The target is an Activator of Hsp90 ATPase homologue 1/2-like C-terminal domain-containing protein from Actinomycetes.

Target sequence: MTETTYEVNISRYFDAAPELVYRAFTDPEQLAQWFGPLMFVVPIDTVDVDVRPGGHWKLTMVGKDNPEWRAPINATFTEVVENQLIVGYETAESIPGIEDGTQMSLSIEFIPEGDGTRLELRQGPFPEQMREMSELGWSQSFYKLDALLATPPQFRNTPVEDAS

Starting nanobody sequence: EVQLVESGGGLVQPGGSLRLSCAASDYISSIIMVGWYRQAPGKGREFVAAIITFGYINYADSVKGRFTISRDNSKNTVYLQMNSLRAEDTAVYYCAARILRDYYRQYWGQGTQVTVSS

Co-folded model of the target and the binder:
């Protein structure tokens, strides 16, 4: 762990069973529907997921009206416990404020809470401003994930108004 | 409104380095994109590098490995470190930004000239 780095920590409730929330992170069709902020889309042909230790989690966020805005994500799984835990990393390259080769880990726990899921996310290390942008990216994406998960009829009139 | 002001351009020999700066008039939170574009004489404006949502960094293929984009840890300044400069890097370099609350608008600086010649 480097001394001058920052982490993202998010604890968020989703009104869906852990297996449904876990599938949203591991199913390419679902990832293409919810991942990324409002100004971005994830073309399905960029999504390639191999859910196992040593496998990969790949996708590209592309600006909705700005194809030059491309954020390719290429992560490697290190630990996968179906419906419970995903751990992986990306390797830092040309990121100011962090040494090249640093593994920027992502850990997501899917914890049963009532009839839903307590998602616990930790990500880092980051330079300070990258942490801020990452928190924003997750927050915006999670509004879309709420909408995706509200598909079952039991989610009558869920107020998923875009609070952009 | 956000105003962007570039600086750091100049004349440099091939193989040399320059560091461009872009200062913003106000702190920019909720950044969708902040980055650099350039325009050579007689050509369209082209993408160079950006920091975009989630903090990912994207570079045009023509500059990857030679240019580095970064932000100042304390505030409102974006940098473009340009190494191993080539004649084809000659252009006016523009800072650009887009923020969430005004997502339909891209803010532009006035540009700074970079000239690479022997």
């Amino acid at each position: 762990m480097t001394e001058t780095t920052y982490e993202v920590n998010i604890s968020r409730y989703f009104d869906a069973a852990p297996e449904l929330v876990y599938r949203a992170f591991t199913d390419p069709e679902q990832l293409a529907q919810w991942f990324g902020p409002l100004m971005f889309v994830v073309p399905i042909d960029t999504v390639d997921v191999d859910v196992r230790p040593g496998g990969h989690w790949k996708l590209t966020m592309v600006g909705k009206d700005n194809p030059e805005w491309r954020a390719p994500i290429n992560a490697t799984f290190t630990e996968v416990v179906e419906n419970q835990l995903i751990v992986g990393y990306e390797t830092a390259e040309s990121i100011p404020g962090i040494e090249d080769g640093t593994q920027m880990s992502l850990s997501i726990e899917f914890i049963p809470e009532g009839d839903g899921t307590r998602l616990e996310l930790r990500q880092g290390p980051f330079p300070e401003q990258m942490r801020e942008m990452s928190e924003l990216g997750w927050s915006q994406s999670f509004y879309k994930l709420d909408a995706l998960l509200a598909t079952p009829p039991q989610f009558r009139n869920t107020p998923v108004e875009d609070a952009s | 409104e956000v105003q962007l002001v570039e600086s750091g351009g100049g004349l440099v020999q091939p193989g040399g380095s320059l560091r461009l700066s872009c200062a913003a008039s106000d702190y920019i939170s909720s950044i969708i994109m902040v980055g650099w574009y350039r325009q050579a004489p007689g050509k369209g404006r082209e993408f160079v590098a950006a920091i975009i949502t989630f903090g990912y960094i994207n570079y045009a293929d023509s500059v990857k490995g030679r240019f580095t984009i970064s932000r100042d840890n304390s505030k409102n300044t974006v940098y473009l470190q340009m190494n191993s400069l080539r004649a084809e890097d000659t252009a006016v370099y523009y800072c650009a930004a887009r923020i969430l609350r005004d997502y339909y608008r891209q803010y532009w600086g006035q540009g700074t000239q970079v000239t690479v010649s022997s």

All structures and binding outcomes described here are computed predictions, and none comes from an assay.

The first mutant makes two swaps in the nanobody, Phe54Leu in CDR2 and Tyr103Arg in CDR3, and predicted affinity decreases. In the starting design, Phe54 lies among target Phe35, Met61, Ser134, Gly137 and Trp138, while Tyr103 meets target Met39. Losing aromatic surface at these largely nonpolar sites may be costly, but the mutant has no reliable modelled pose, and neither swap can be blamed alone. The starting design remains the incumbent, the best so far and the parent of the next mutant.

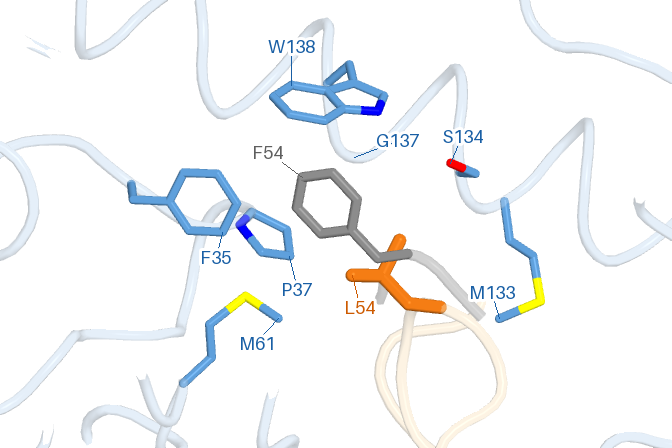
Phe54Leu is shown with the old side chain in gray, the new one in orange and target residues, including Phe35, Met61 and Trp138, in blue. Each close-up shows one of several predicted models, with close polar atoms joined by dashes; the text goes by what most predictions agree on, which may be fewer bonds.

Thr53Trp, in CDR2, comes out ahead in the prediction. Threonine touches target Pro37, Phe40 and Met61, whereas tryptophan spans Pro37, Met61 and the helical Met133. The pose shifts, so that binder Phe54 trades target Met61 and Gly137 for Phe126 and Met130. A broad ring probably fills this proline- and methionine-lined site better than a small polar side chain can. This mutant becomes the incumbent.

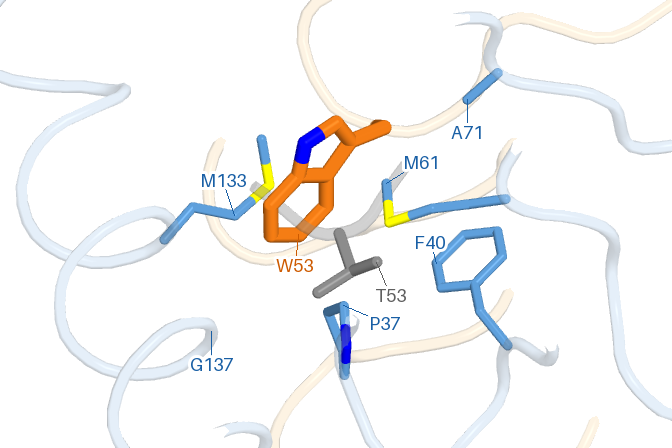
Thr53Trp is shown among target Pro37, Phe40, Met61 and Met133.

Combining Ser29Pro and Ile32Arg in CDR1 with Tyr56Asp in CDR2 and Leu100Phe in CDR3 has a strongly negative predicted effect. In the incumbent, Ser29 meets target Gln129, Ile32 target Met39 and Met133, Tyr56 target Ala71 and Pro72, and Leu100 target Pro37, Met133, Leu136 and Gln140. The swaps stiffen a loop, add charges and enlarge a well-surrounded side chain. With no dependable pose, their contributions cannot be separated, and all are dropped.

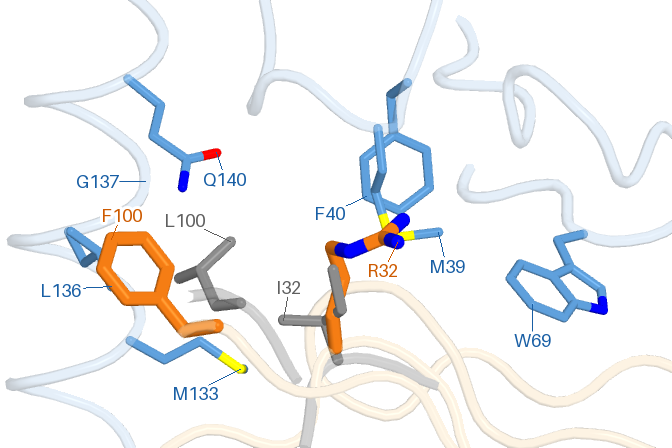
Leu100Phe and Ile32Arg are overlaid on the incumbent's pose near target Met39, Met133, Leu136 and Gln140.

The next mutant carries Ile31Val, Trp53Thr, Tyr56Leu and Leu100Tyr, and it falls far behind in the prediction. Binder Ile31, in CDR1, only grazes target Met133, but the other replaced residues are well engaged. Undoing the favorable tryptophan at 53 plausibly contributes, although the model yields no trustworthy complex in which to check this.

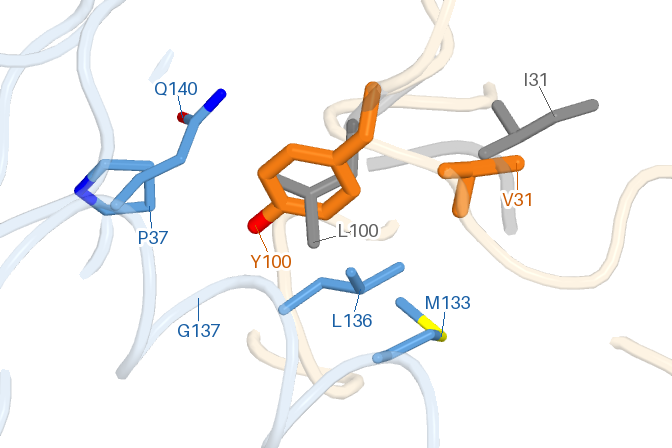
Leu100Tyr and Ile31Val appear with target Pro37, Met133, Leu136 and Gln140.

With Ile52Tyr in CDR2 and Tyr103Asn, predicted affinity decreases sharply. The incumbent's Ile52 rests against target Phe40 and Trp69, and its Tyr103 against target Leu38 and Met39. Tyrosine may crowd the former site, and asparagine offers the latter little nonpolar surface. Both ideas are inferences, since the mutant cannot be placed with confidence.

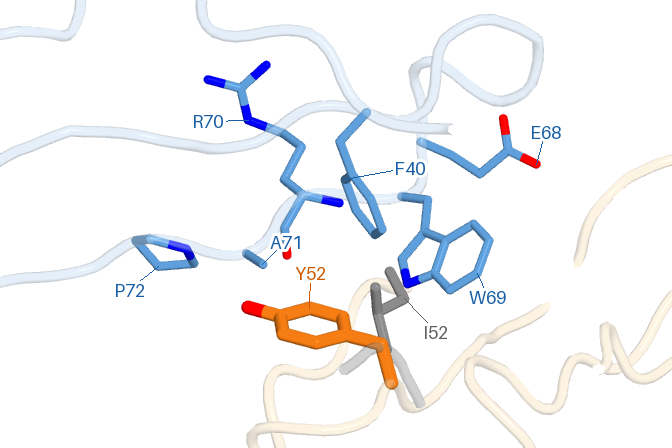
Ile52Tyr is drawn beside target Phe40, Trp69, Arg70 and Ala71.

Ile52Leu alone also has a large negative predicted effect. Leucine is as big and about as hydrophobic as isoleucine, differing in where it branches, yet no convincing pose emerges. The old contacts with target Phe40 and Trp69 do not explain so great a loss. The incumbent keeps Ile52.

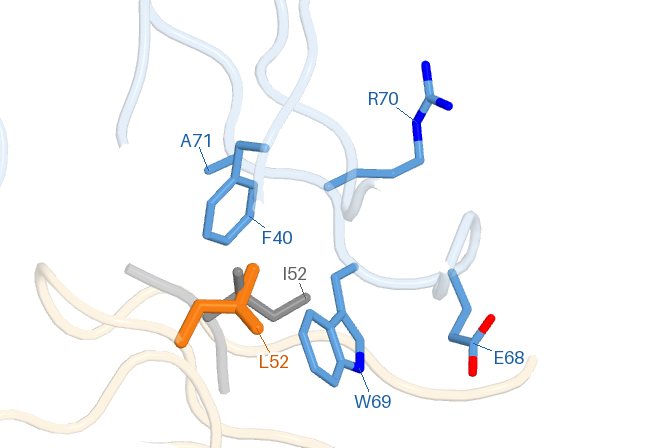
Ile52Leu is shown near target Phe40, Trp69 and Ala71.

When Ile32Glu is paired with Asn58Ser in CDR2, predicted affinity increases. Glu32 keeps the contact with target Met133 and gives up Met39. Asn58 hydrogen-bonds to the backbone of target Arg70, while the shorter serine bonds to the backbones of both Glu68 and Arg70. Nearby, binder Met33 gains target Met39 and Phe40, and binder Ala50 gains target Trp69, though binder Ile52 loses target Phe40. The nanobody seems to settle more closely against these target loops. Both swaps pass into the new incumbent.

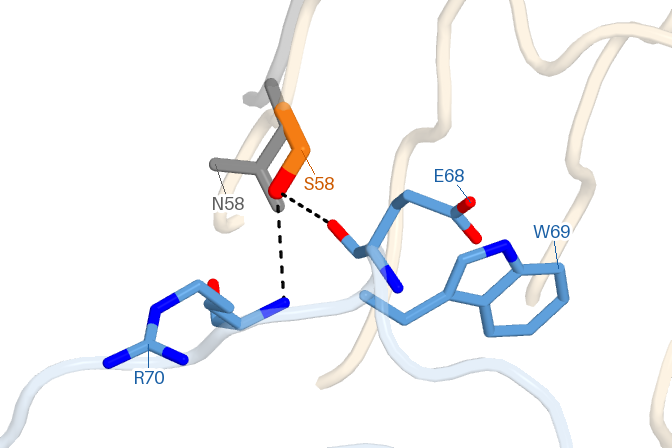
Asn58Ser lies alongside target Glu68, Trp69 and Arg70.

A mutant with Tyr56Trp and Leu100Met comes out behind in the prediction. Trp56 preserves tyrosine's contacts with target Ala71 and Pro72 but lacks its hydrogen bond to target Glu90. Met100 retains a backbone hydrogen bond to target Gln140, while its packing moves from target Met39 and Gln140 to Met133 and Gly137. Binder Trp53 and Phe54 also lose touch with target Gly137 and Phe126, respectively. Either swap could be responsible, and the incumbent stands.

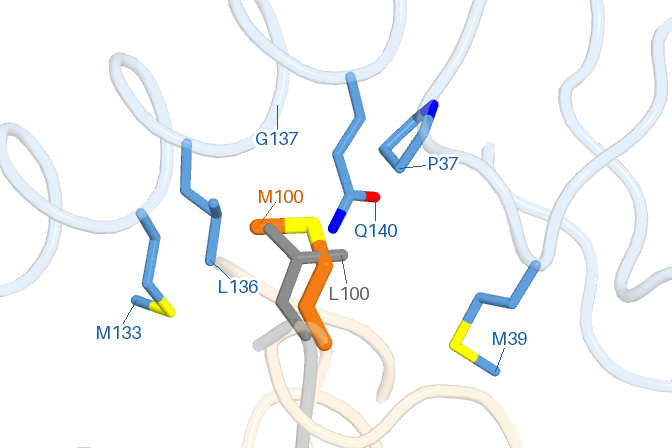
Leu100Met is shown with target Pro37, Met39, Met133, Leu136 and Gln140.

For Leu100Val alone, the predicted effect is negative. Leucine reaches target Pro37, Met39, Leu136 and Gln140, whereas valine merely brushes Leu136 and loses the backbone hydrogen bond to Gln140. Binder Arg101 also parts from target Leu136, and binder Ser58 from the backbone of target Arg70. Valine appears too short to bridge the target's loop and helix, so hydrophobicity alone is not enough. Leu100 stays.

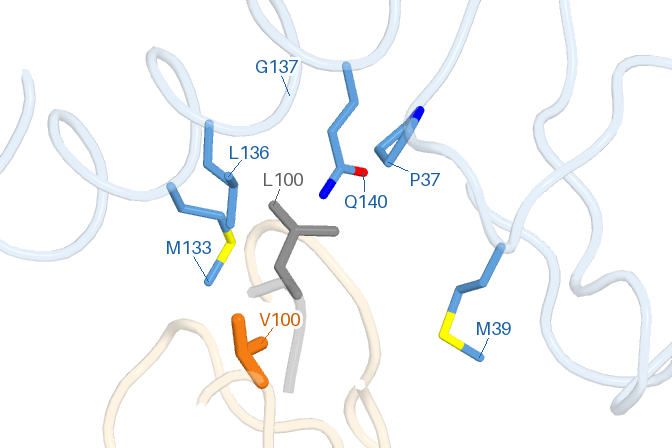
Leu100Val appears among target Pro37, Met39, Leu136 and Gln140.

Ser30Arg in CDR1, together with Ile52Leu, Phe54Leu and Tyr56Trp, comes out ahead in the prediction. Arg30 reaches target Gln129, where serine has no lasting contact. Leu52 adds target Phe40 to Trp69, Arg70 and Ala71. Leu54 holds target Met130 and Ser134 but releases Phe126, and Trp56 gains target Met61 while giving up the bond to Glu90. All four swaps enter the incumbent.

Three of them have already appeared in losing mutants, Ile52Leu on its own. Neighboring CDR2 side chains probably adjust to one another and to the swaps adopted since, so a result in one background need not hold in another.

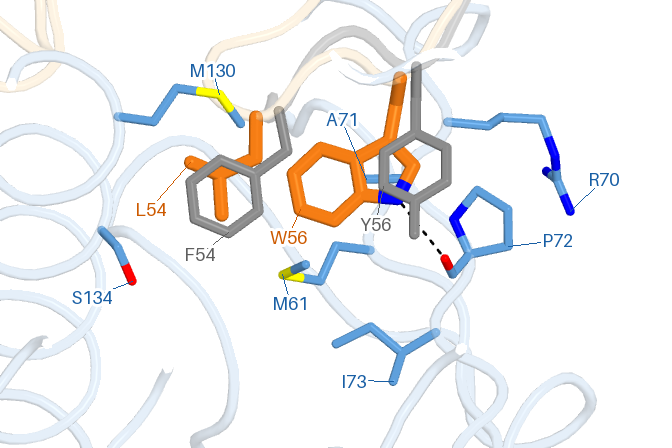
Tyr56Trp and Phe54Leu are drawn with target Met61, Ala71, Pro72, Met130 and Ser134.

Predicted affinity decreases with the reversion Trp56Tyr. Tyrosine still touches target Ala71 and Pro72, but it loses Met61 and the hydrogen bond to the Pro72 backbone, and the earlier bond to target Glu90 does not return. This isolates a benefit of tryptophan in the present background, probably because the indole combines reach with a hydrogen-bond donor. Trp56 is retained.

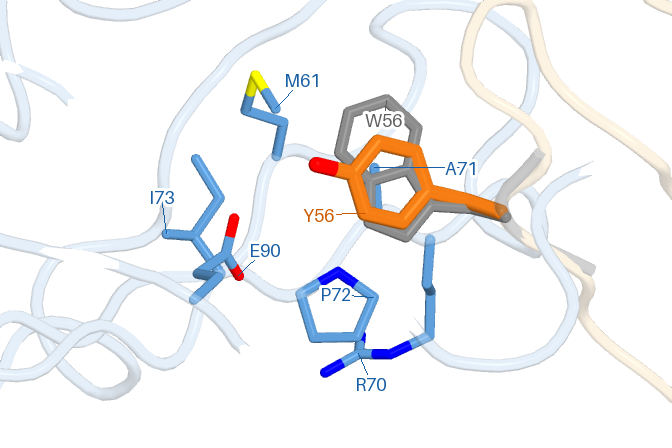
Trp56Tyr is shown near target Met61, Ala71, Pro72 and Glu90.

Glu32Ile with Leu100Met has a negative predicted effect. Ile32 turns from target Met133 to Met39 and Phe40, both of which binder Met33 loses, and binder Ala50 leaves target Trp69. Met100 lacks leucine's contact with target Pro37. Gains elsewhere, including a salt bridge from binder Arg30 to target Glu132, evidently do not compensate, and neither swap is kept.

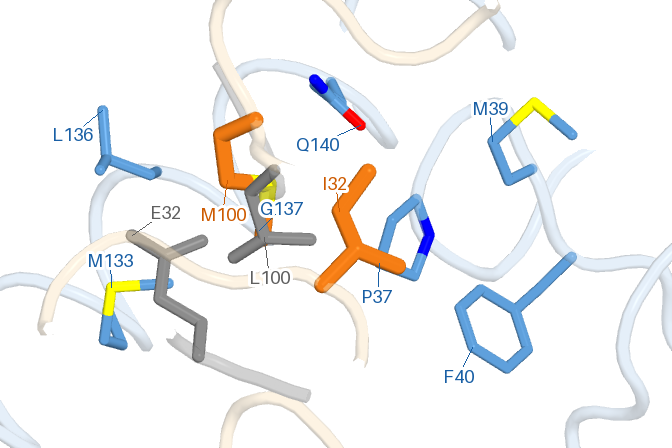
Leu100Met and Glu32Ile appear with target Pro37, Met39, Phe40, Met133 and Leu136.

The mutant bearing Ser at 30 and Phe at 53, through Arg30Ser and Trp53Phe, comes out about level in the prediction. Ser30 scarcely reaches target Gln129, and Phe53 loses target Met61 while keeping Pro37, Phe40 and Met133. Unless the swaps offset each other, this suggests that a smaller aromatic ring suffices at 53 and that Arg30 adds little. The incumbent is unchanged.

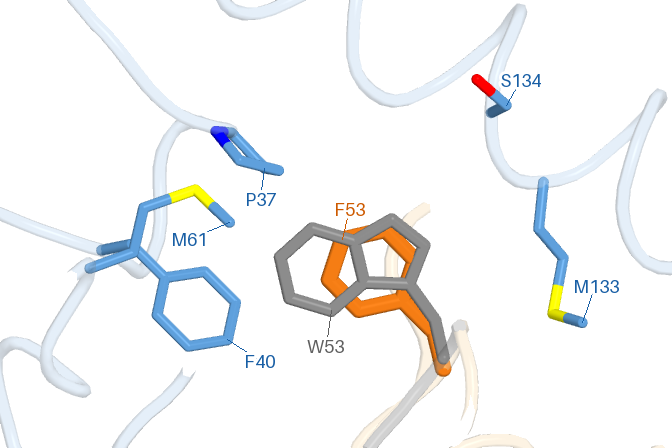
Trp53Phe sits among target Pro37, Phe40, Met61 and Met133.

Gly35Val in CDR1 and Ser58Trp together decrease predicted affinity greatly. In the incumbent, Gly35 lies just within reach of target Trp69, and Ser58 bonds to the backbone of target Glu68. Added bulk may hold the nanobody away from this loop, but there is no reliable pose to show which swap matters. Both are discarded.

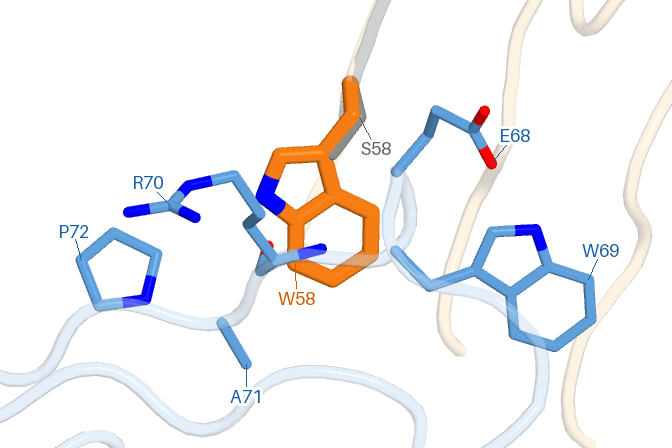
Ser58Trp is superimposed on the incumbent's pose beside target Glu68, Trp69 and Arg70.

Leu52Ser with Leu100Ser ends far behind in the prediction. The incumbent's Leu52 nestles against target Phe40, Trp69, Arg70 and Ala71, and its Leu100 against target Pro37, Met133 and Leu136. Small, polar serines would probably leave these patches poorly covered, and the model finds no settled arrangement for the mutant. The leucines remain.

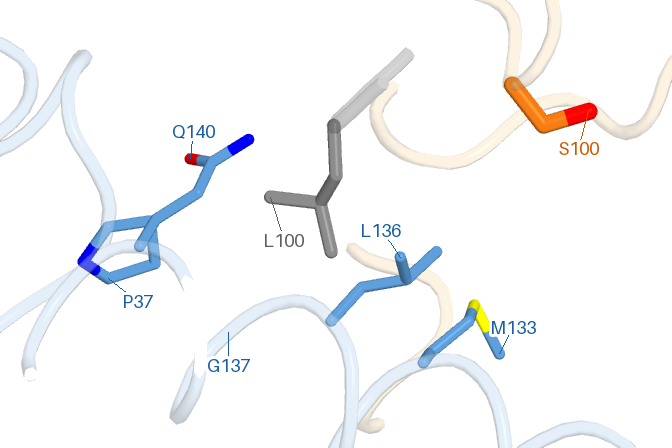
Leu100Ser is laid onto the incumbent's pose near target Pro37, Met133 and Leu136.

On its own, Glu32Ile has a negative predicted effect. Isoleucine contacts target Met39 in place of Met133. Once again binder Met33 loses target Met39 and Phe40, and binder Ala50 loses target Trp69, even as binder Arg30 forms a salt bridge with target Glu132. Glutamate may therefore help indirectly, by leaving the hydrophobic loop free for Met33. The incumbent keeps Glu32.

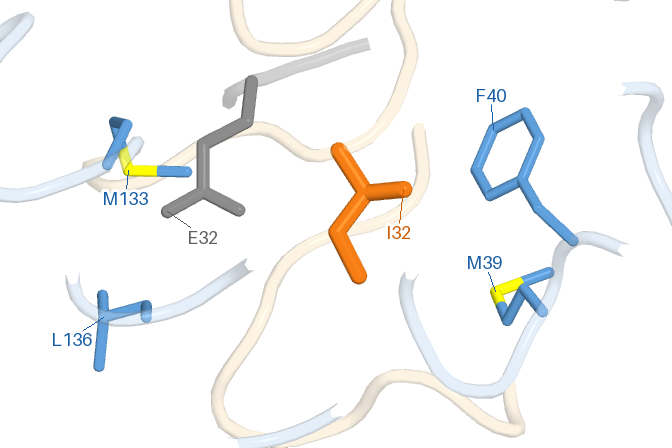
Glu32Ile is shown with target Met39, Phe40, Met133 and Leu136.

The best design overall carries Ser30Arg, Ile32Glu, Ile52Leu, Thr53Trp, Phe54Leu, Tyr56Trp and Asn58Ser. It comes out far ahead of the starting nanobody in the prediction, and its interface is modelled with confidence.

Final sequence: EVQLVESGGGLVQPGGSLRLSCAASDYISRIEMVGWYRQAPGKGREFVAAILWLGWISYADSVKGRFTISRDNSKNTVYLQMNSLRAEDTAVYYCAARILRDYYRQYWGQGTQVTVSS

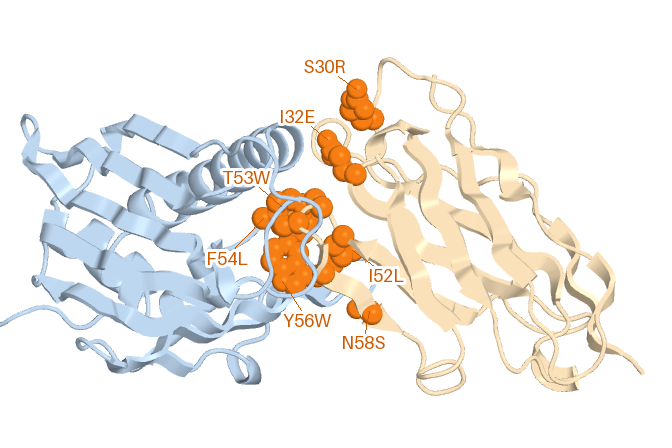
The whole final complex shows the target in pale blue and the binder in pale orange, with side chains that differ from the start as orange spheres.

Against this target, the predictions favor a binder with a hydrophobic CDR2. Position 53 suits an aromatic ring, tryptophan or perhaps phenylalanine, against target Pro37, Phe40 and Met133. In the final background, position 56 prefers tryptophan, which reaches target Met61 and bonds to the Pro72 backbone. Leu52, against target Phe40 and Trp69, and Leu54, against target Met130 and Ser134, are supported only as part of a combination. In CDR3, leucine is favored at 100, where it links target Pro37 to the helix bearing Met133 and Leu136. In CDR1, glutamate is preferred to isoleucine at 32, with binder Met33 covering target Met39, Phe40 and Trp69. A small hydrogen-bonding residue at 58 fits beside the backbone of target Glu68.

The predictions disfavor shortening binder Leu100, making 52 and 100 both small and polar, and adding bulk at 35 and 58 together. They also caution against changing position 52 without regard to its neighbors, and against trading the packing around binder Met33 for a salt bridge elsewhere.